# Designing an antibody against a transcriptional regulator

The target is a transcriptional regulator with this sequence: MRMTIGERIKIMRESERLTSLPDTAKMLGLNRDALWRYESGKTIPNAEVIEQILNNPRFEKYALWFMTGKIAPESGQIAPALAHYGQEPTDLPPSERKIG

Starting antibody Fv, with heavy (HC) and light (LC) chains each numbered sequentially: VH: QVQLVQSGAEVKKPGASVKVSCKASGYTNINHDINWMRQAPGQGLEWMGWIIPANGRKTYADKFQGRVTFTLDTSISTAYMELSRLRSDDTAVYYCARVTDDDFDSPGGFYIWGQGTLVTVSS VL: DVVMTQSPLSLPVTLGQPASISCRSSQSLLDRYGETQLHWYLQKPGQSPQLLIYLVSNRASGVPDRFSGSGSGTDFTLKISRVEAEDVGVYYCMQESKYSSTFGQGTKLEIK

Predicted structure:
């Protein structure tokens, strides 16, 4: 798996059509700035935060994909719909994209 | 609570490099970005970039790309900012700063600042 | 990069009177995540900056309630309802983003 934890959170949120970070953070029981920092890659969520996100009924079907990149559809474990489209080369820091 | 203690003042000649340290004391959470700023005498604050101690991911502001390097020594809870090819207009107080440690109630903004490090560049 | 423009740059105020500082961004700070990462700092003479307001309107711990922040999109305001002597210093707004953060030029508040 090549994606950051924050990118995986964003893909799950967008695949669930949850377009508002404040509303999503409230649904997950997280501070809205904390969710922003996780998705932006400026803070690495700890294990308790990851557990809280993945135990949410909207996201638990993605737990295997989130942790391993694998799926088990026979057990109800699937990939988010946007898993292919959530990887954006332009999300790299400007300093890493433009080697100077 | 975390405190950030920076290295002492430095005097450098143009063309040299300087390496400023920022040591976290007390409780430390290595998952948050450490941000670097500078402030030239009598002027405003300027953001230089960030680094995450836990994984070494970093971003440099475009203005400093190619001259600034952020490094870490996690064994002593210390981040470093190195600025090379110094010019007289690099004279400034350099700061490190970060958010507070609370994963569930982490407010935005830089709550914790180092005391600043004066770097003077003169011929 | 997002340019942050403060006004006024110099703000002489009589003790006990209100003060207001404007901060404008060159583009909307409502990011694609639905958040507005706009913060205010005070740098008192001879000190490191200290956080006053985060996420537009939330006071940092220990900040008196005479300080308030407001705004949206590109226009933001810091207000001090009654200026006290310890409020002297330079006020900065800052936008924070994933790959870039920028400060306004600063507003020097002085007691006249």
């Amino acid at each position: 798996m090549r994606m950051t934890i924050g990118e995986r959170i964003k893909i799950m949120r967008e695949s669930e059509r949850l377009t508002s970070l404040p509303d999503t953070a409230k649904m997950l029981g997280l501070n809205r700035d904390a969710l922003w920092r996780y998705e932006s890659g400026k803070t690495i969520p700890n294990a308790e935060v990851i557990e809280q996100i993945l135990n949410n009924p909207r996201f638990e079907k993605y737990a295997l994909w989130f942790m391993t990149g694998k799926i088990a559809p026979e057990s109800g474990q699937i990939a988010p719909a946007l898993a292919h489209y959530g990887q954006e080369p332009t999300d790299l820091p400007p300093s890493e994209r433009k080697i100077g | 609570q975390v405190q950030l203690v920076q290295s002492g003042a430095e005097v450098k000649k143009p063309g040299a490099s300087v390496k400023v340290s920022c040591k976290a004391s007390g409780y430390t959470n290595i998952n948050h970005d450490i941000n670097w700023m500078r402030q030239a005498p009598g002027q405003g604050l300027e953001w230089m970039g960030w680094i995450i101690p836990a994984n070494g991911r970093k971003t440099y502001a475009d203005k400093f790309q190619g001259r600034v390097t952020f490094t870490l020594d996690t064994s002593i809870s210390t981040a470093y900012m190195e600025l090379s090819r110094l010019r007289s207009d690099d004279t400034a107080v350099y700061y490190c700063a970060r958010v507070t440690d609370d994963d569930f109630d982490s407010p935005g903004g830089f709550y914790i600042w180092g005391q600043g490090t004066l770097v003077t560049v003169s011929s | 990069d997002v340019v942050m423009t403060q006004s006024p740059l110099s703000l002489p105020v009589t003790l006990g009177q209100p003060a207001s500082i404007s901060c404008r961004s060159s583009q909307s700070l409502l990011d694609r995540y639905g958040e507005t990462q706009l913060h205010w700092y005070l740098q008192k003479p001879g000190q490191s900056p200290q956080l006053l307001i985060y996420l537009v309107s939330n006071r940092a711990s220990g900040v008196p309630d005479r300080f308030s922040g407001s705004g949206s999109g590109t226009d933001f305001t810091l207000k001090i309802s009654r200026v006290e002597a310890e409020d002297v210093g330079v006020y900065y707004c800052m936008q924070e983003s994933k790959y870039s953060s920028t400060f306004g030029q600063g507003t020097k508040l002085e007691i006249k």

Every structure and binding effect described here comes from computation, not experiment.

## The HC loops and their LC neighbors

HC Asp105 hydrogen-bonds to target Asn31, LC Leu55 rests against target Asp33, and LC Tyr99 has no stable contact. Can HC Asp105Arg/LC Leu55Met/LC Tyr99Phe out-bind the starting design?

No, a tie is predicted, so the start remains the current lead. HC Arg105 only grazes target Asn31, while LC Met55 and LC Phe99 behave like their predecessors. Hydrogen bonds gained and lost elsewhere may balance out.

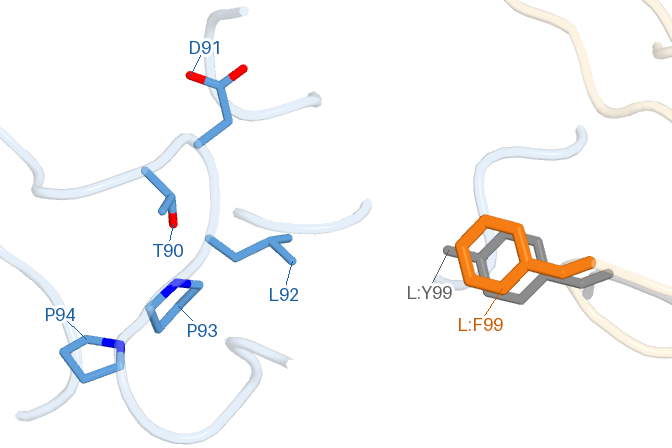
LC Tyr99Phe near target Asp91 and Pro93, with the old side chain gray, the new one orange and target residues blue. Throughout, dashed lines are the polar contacts of just the one model drawn; some don't hold up in repeat predictions, and the text doesn't count them.

HC Asp33 forms salt bridges with target Arg37 and Lys42, and HC Ile52 lies against target Lys42 and Ile44. Is HC Asp33Ala/HC Ile52Val/HC Asp105Gly/LC Leu55Met a stronger binder?

Yes, it is predicted to be stronger and becomes the current lead. HC Ala33 loses the salt bridges but keeps its backbone hydrogen bond to target Lys42, and HC Val52 preserves the packing. The HC Gly105 backbone bonds to target Asn31, and LC Met55 also reaches target Arg32. Elsewhere, LC Arg32 pairs with target Glu14 and the LC Ser97 backbone bonds to target Lys42. Smaller side chains may let the loops settle better, though no single swap can be credited.

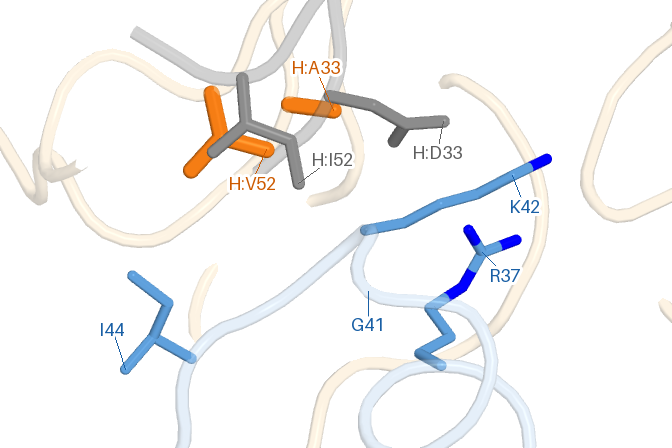
HC Ile52Val/HC Asp33Ala with target Arg37, Lys42 and Ile44.

HC Asp102 hydrogen-bonds to target Asn31, HC Gly109 and LC Gly34 skim target Arg37 and Pro22 respectively, and LC Ser28 has no lasting contact. Should HC Asp102His/HC Gly109Gln/LC Ser28Ile/LC Gly34Trp go into affinity maturation?

It is optional; predicted binding seems unaffected, and the lead stays. Of the new residues, only HC Gln109 brushes the target, at Asp33. The antibody shifts, and a new salt bridge from LC Lys98 to target Glu7 may offset bonds lost at target Asn31.

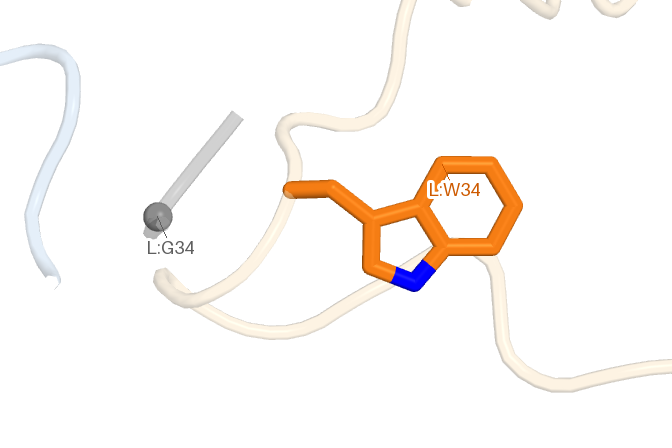
LC Gly34Trp, with the old binder laid onto the new pose and no target residue close enough to draw.

HC Asn29 makes no steady contact with the target. Can HC Asn29Asp out-bind the current lead?

No, it ties in the prediction and is set aside. The aspartate finds no partner either, which probably explains why the charge matters little.

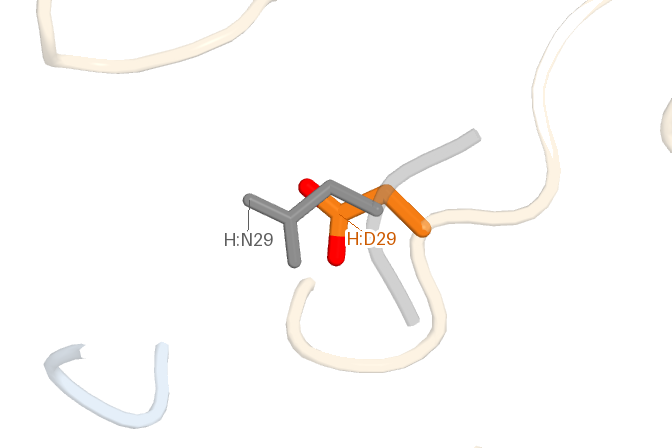
HC Asn29Asp, with no target residue in drawing range.

HC Ala33 bonds to the backbone of target Lys42, HC Phe104 contacts target Asn31 and Gln52, and HC Gly109 skims target Arg37. Is HC Ala33Trp/HC Phe104Thr/HC Gly109Trp a stronger binder?

No, it is predicted to be far weaker. The complex cannot be modelled reliably, so its contacts are unknown. Tryptophans in place of such tiny residues may crowd the interface.

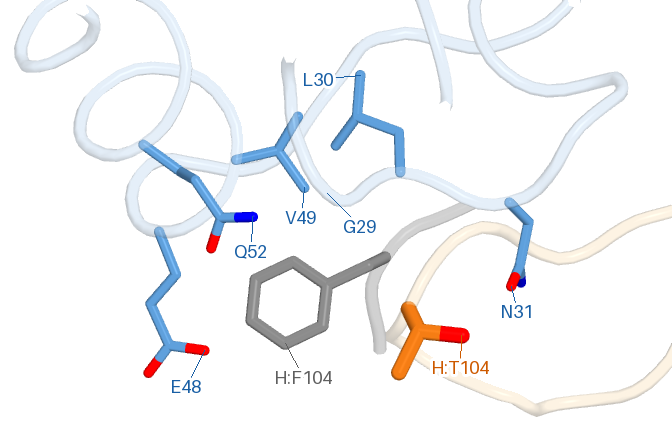
HC Phe104Thr laid onto the earlier design's pose, near target Asn31, Val49 and Gln52.

## Around target Trp36, Arg13 and Lys42

LC Glu96 leans on target Trp36 and forms salt bridges with target Arg37 and Lys42. Should LC Glu96Asp go into affinity maturation?

No; it seems to undermine predicted binding, and no trustworthy pose emerges. Aspartate keeps the charge but is one carbon shorter, suggesting that this position needs glutamate's reach.

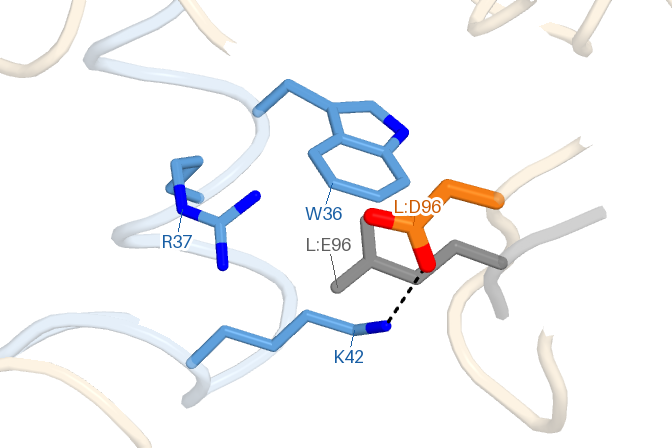
LC Glu96Asp with target Trp36, Arg37 and Lys42.

HC Asn55 touches target Ile44, and HC Asp103 grazes target Asn46 and Val49. LC Tyr33 nestles against target Arg13, Thr19 and Leu21, hydrogen-bonding to the target's Glu14 and Leu21 backbone. Can HC Asn55Arg/HC Asp103Arg/LC Tyr33Phe out-bind the current lead?

No, it is predicted to fall short. HC Arg103 gains a salt bridge with target Glu48, but HC Arg55 leaves target Ile44, and LC Phe33 loses the hydrogen bonds. Those losses probably outweigh the gain.

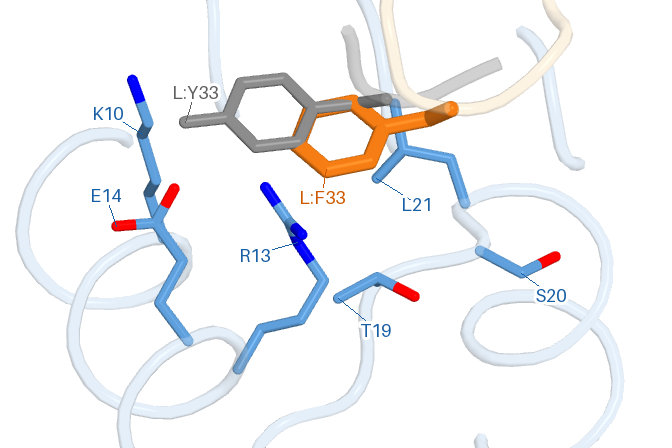
LC Tyr33Phe with target Arg13, Glu14, Thr19 and Leu21.

Unlike LC Tyr33, LC Leu30 has no stable partner, and LC Ser101 only brushes target Lys42. Is LC Leu30Ile/LC Tyr33His/LC Ser101Thr a stronger binder?

No, it is expected to bind about as well, and the lead stays. LC His33 still touches target Arg13 and Leu21, and its hydrogen bond to that arginine may compensate for those lost. The other swaps leave their contacts unchanged.

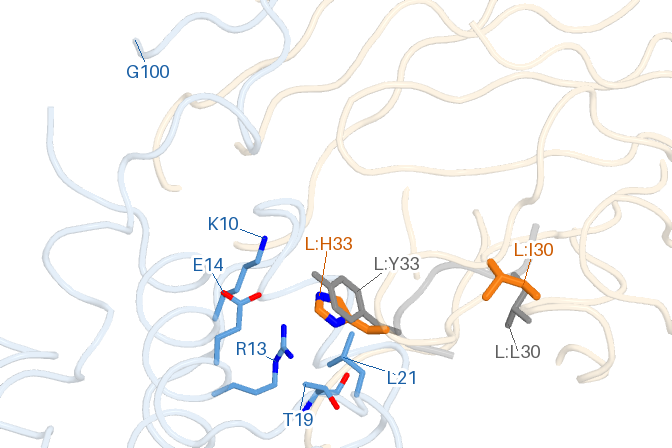
LC Tyr33His/LC Leu30Ile with target Lys10, Arg13, Glu14 and Leu21.

HC Val52 sits against target Lys42 and Ile44, and the LC Ser97 backbone bonds to that lysine. HC Gly109 and LC Tyr99 graze target Arg37 and Asp91 respectively. Should HC Val52Glu/HC Gly109Ile/LC Ser97Tyr/LC Tyr99Arg go into affinity maturation?

No; it seems to weaken modelled binding. The pose moves, HC Ile109 meets target Asp33, HC Glu52 merely skims target Gly41, and both new LC residues disengage. Placing a charge beside nonpolar target Ile44 may be part of the cost.

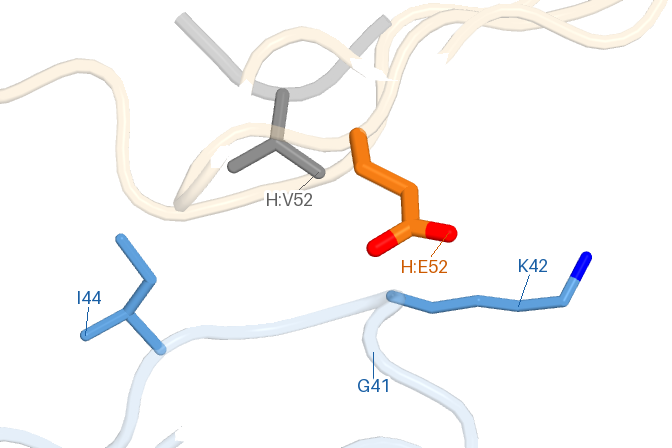
HC Val52Glu with target Gly41, Lys42 and Ile44.

## CDR-H1 and CDR-L1

HC Asn31 bonds backbone to backbone with target Ile44, and HC Ser106 brushes target Asn31, Asp33 and Arg37. LC Glu35 lies against target Leu21, Pro22 and Trp36, while LC Leu30 lacks a partner. Can HC Asn31Asp/HC Ser106Thr/LC Leu30Tyr/LC Glu35Arg out-bind the current lead?

No, its predicted binding falls far short, with no dependable pose to inspect. LC Glu35 pairs with target Arg32 in the starting design, so an arginine there could be repelled, though the other swaps may contribute.

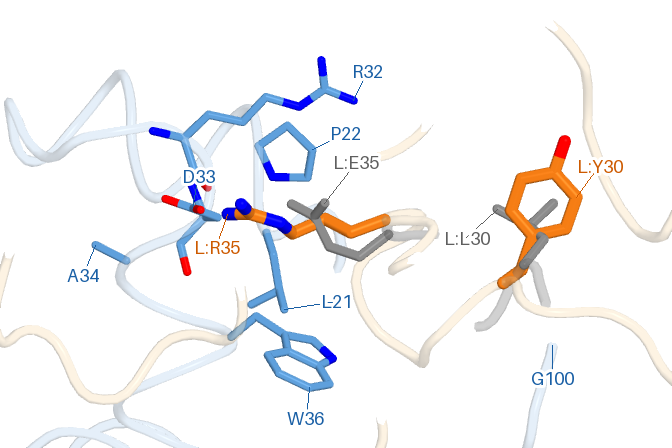
LC Glu35Arg/LC Leu30Tyr laid onto the earlier design's pose, near target Leu21, Pro22, Arg32 and Trp36.

LC Tyr33 rests on target Arg13, Thr19 and Leu21 and hydrogen-bonds to target Glu14. Is LC Tyr33Asp a stronger binder?

Yes, it is predicted to be far stronger and becomes the current lead. LC Asp33 forms salt bridges with target Lys10 and Arg13 and keeps the backbone bond to target Leu21. This pairing, unavailable to tyrosine, phenylalanine or histidine, apparently outweighs repulsion from nearby target Glu14 and Glu39. HC Phe104 meanwhile lets go of target Asn31 and Gln52.

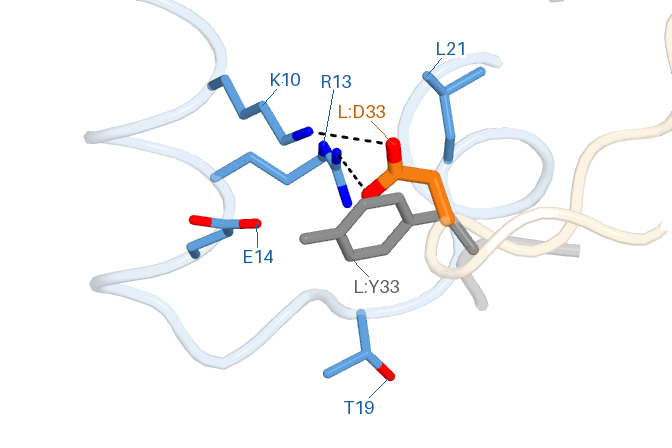
LC Tyr33Asp with target Lys10, Arg13, Glu14 and Leu21.

## The CDR3 loops and their surroundings

HC Phe104 now rests against target Val49. Should HC Phe104Tyr go into affinity maturation?

It is optional; computed binding seems unaffected, and the swap is not kept. The tyrosine has no stable contact, suggesting that this packing contributes little.

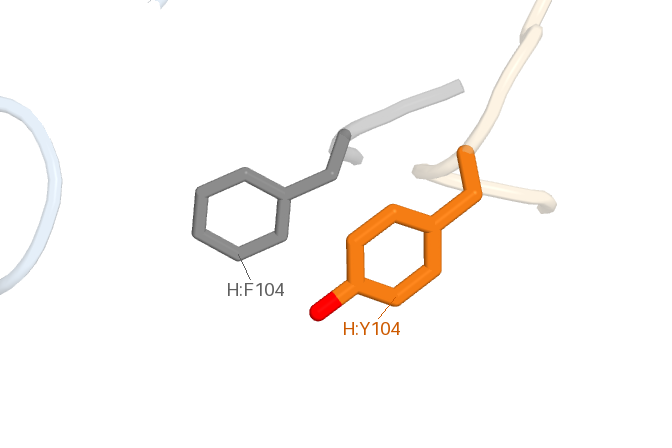
HC Phe104Tyr, with the old binder laid onto the new pose and no target residue near enough to show.

The HC Gly108 backbone bonds to target Asp33, LC Glu96 pairs with target Arg37 and Lys42, and LC Tyr99 has no steady partner. Can HC Gly108Leu/LC Glu96Ile/LC Tyr99Met out-bind the current lead?

No, it falls far short in the prediction. LC Ile96 still touches target Trp36 but cannot form salt bridges, HC Leu108 loses the backbone bond, and LC Met99 stays unengaged. The lost polar contacts are the likely cause, consistent with the result for LC Glu96Asp.

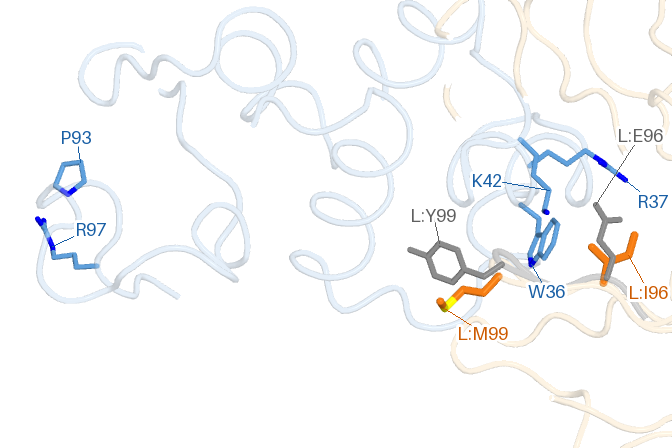
LC Glu96Ile/LC Tyr99Met with target Trp36, Arg37 and Lys42.

LC Asp31 hydrogen-bonds to target Trp36, and HC Val52 touches target Lys42 and Ile44. HC Gly108 bonds to target Asp33, while HC Gly109 skims target Arg37. Is HC Val52Ile/HC Gly108Val/HC Gly109Asp/LC Asp31Ala a stronger binder?

No, it is modelled as far weaker. HC Ile52 keeps the packing, but HC Val108 makes only glancing contact, and HC Asp109 and LC Ala31 make none that lasts. The antibody shifts and LC Asp33 loses its salt bridges, suggesting that the glycines, LC Asp31 or both help position it.

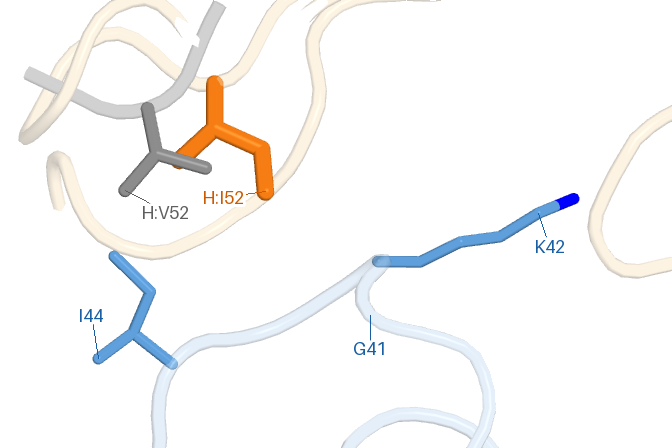
HC Val52Ile with target Gly41, Lys42 and Ile44.

HC Asn29, HC Ile34 and LC Tyr99 all lack stable target contacts. Should HC Asn29Asp/HC Ile34Leu/LC Tyr99Asn go into affinity maturation?

Yes; it seems to boost predicted binding and becomes the current lead. None of the new residues steadily engages the target, so contacts do not explain the gain. HC Asn29Asp alone ties on an earlier lead, which hints at the other swaps or the combination.

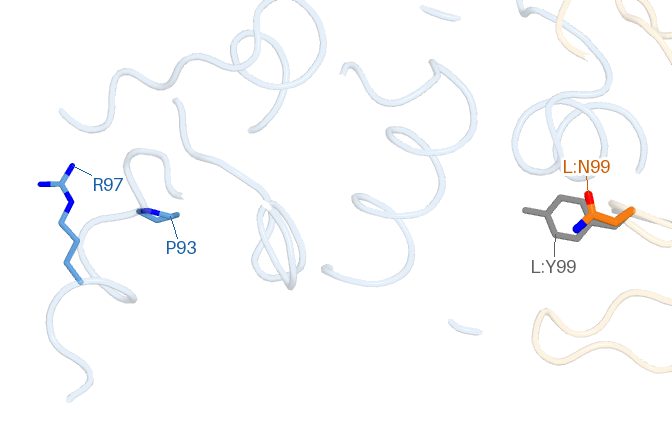
LC Tyr99Asn with target Pro93 and Arg97.

## The whole interface

The best design carries HC Asn29Asp/Asp33Ala/Ile34Leu/Ile52Val/Asp105Gly and LC Tyr33Asp/Leu55Met/Tyr99Asn. It is predicted to bind far better than the start, with a confidently modelled interface.

Final sequence: VH: QVQLVQSGAEVKKPGASVKVSCKASGYTDINHALNWMRQAPGQGLEWMGWIVPANGRKTYADKFQGRVTFTLDTSISTAYMELSRLRSDDTAVYYCARVTDDDFGSPGGFYIWGQGTLVTVSS VL: DVVMTQSPLSLPVTLGQPASISCRSSQSLLDRDGETQLHWYLQKPGQSPQLLIYMVSNRASGVPDRFSGSGSGTDFTLKISRVEAEDVGVYYCMQESKNSSTFGQGTKLEIK

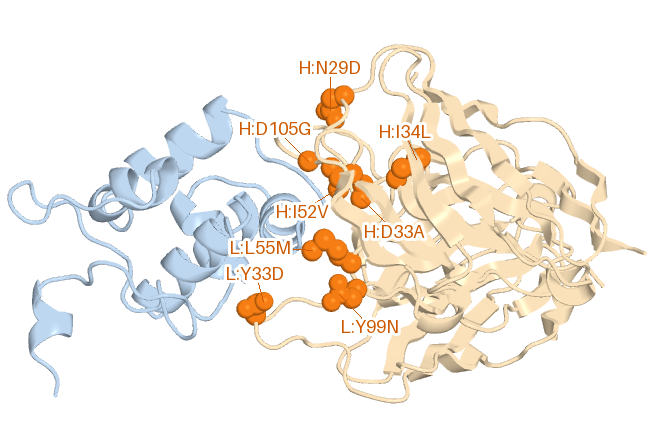
The final complex, with the target pale blue, the binder pale orange and side chains that differ from the start as orange spheres.

The predictions favor acidic LC side chains facing the target's basic residues. Single swaps support aspartate at LC 33, for target Lys10 and Arg13, and the longer glutamate at LC 96, for target Arg37 and Lys42. Combined swaps suggest keeping LC Glu35 beside target Arg32 and LC Asp31 beside target Trp36.

Along target Lys42 to Ile44, the favored design uses backbone hydrogen bonds from HC Asn31 and a small HC Ala33, with nonpolar packing from HC Trp50 and HC Val52. Not every salt bridge is needed, since those of HC Asp33 disappear in a design with better predicted binding.

The predictions argue against shortening or neutralizing LC Glu96. More tentatively, they disfavor arginine at LC 35, bulk at HC 33, an acid at HC 52 and larger residues in place of HC Gly108.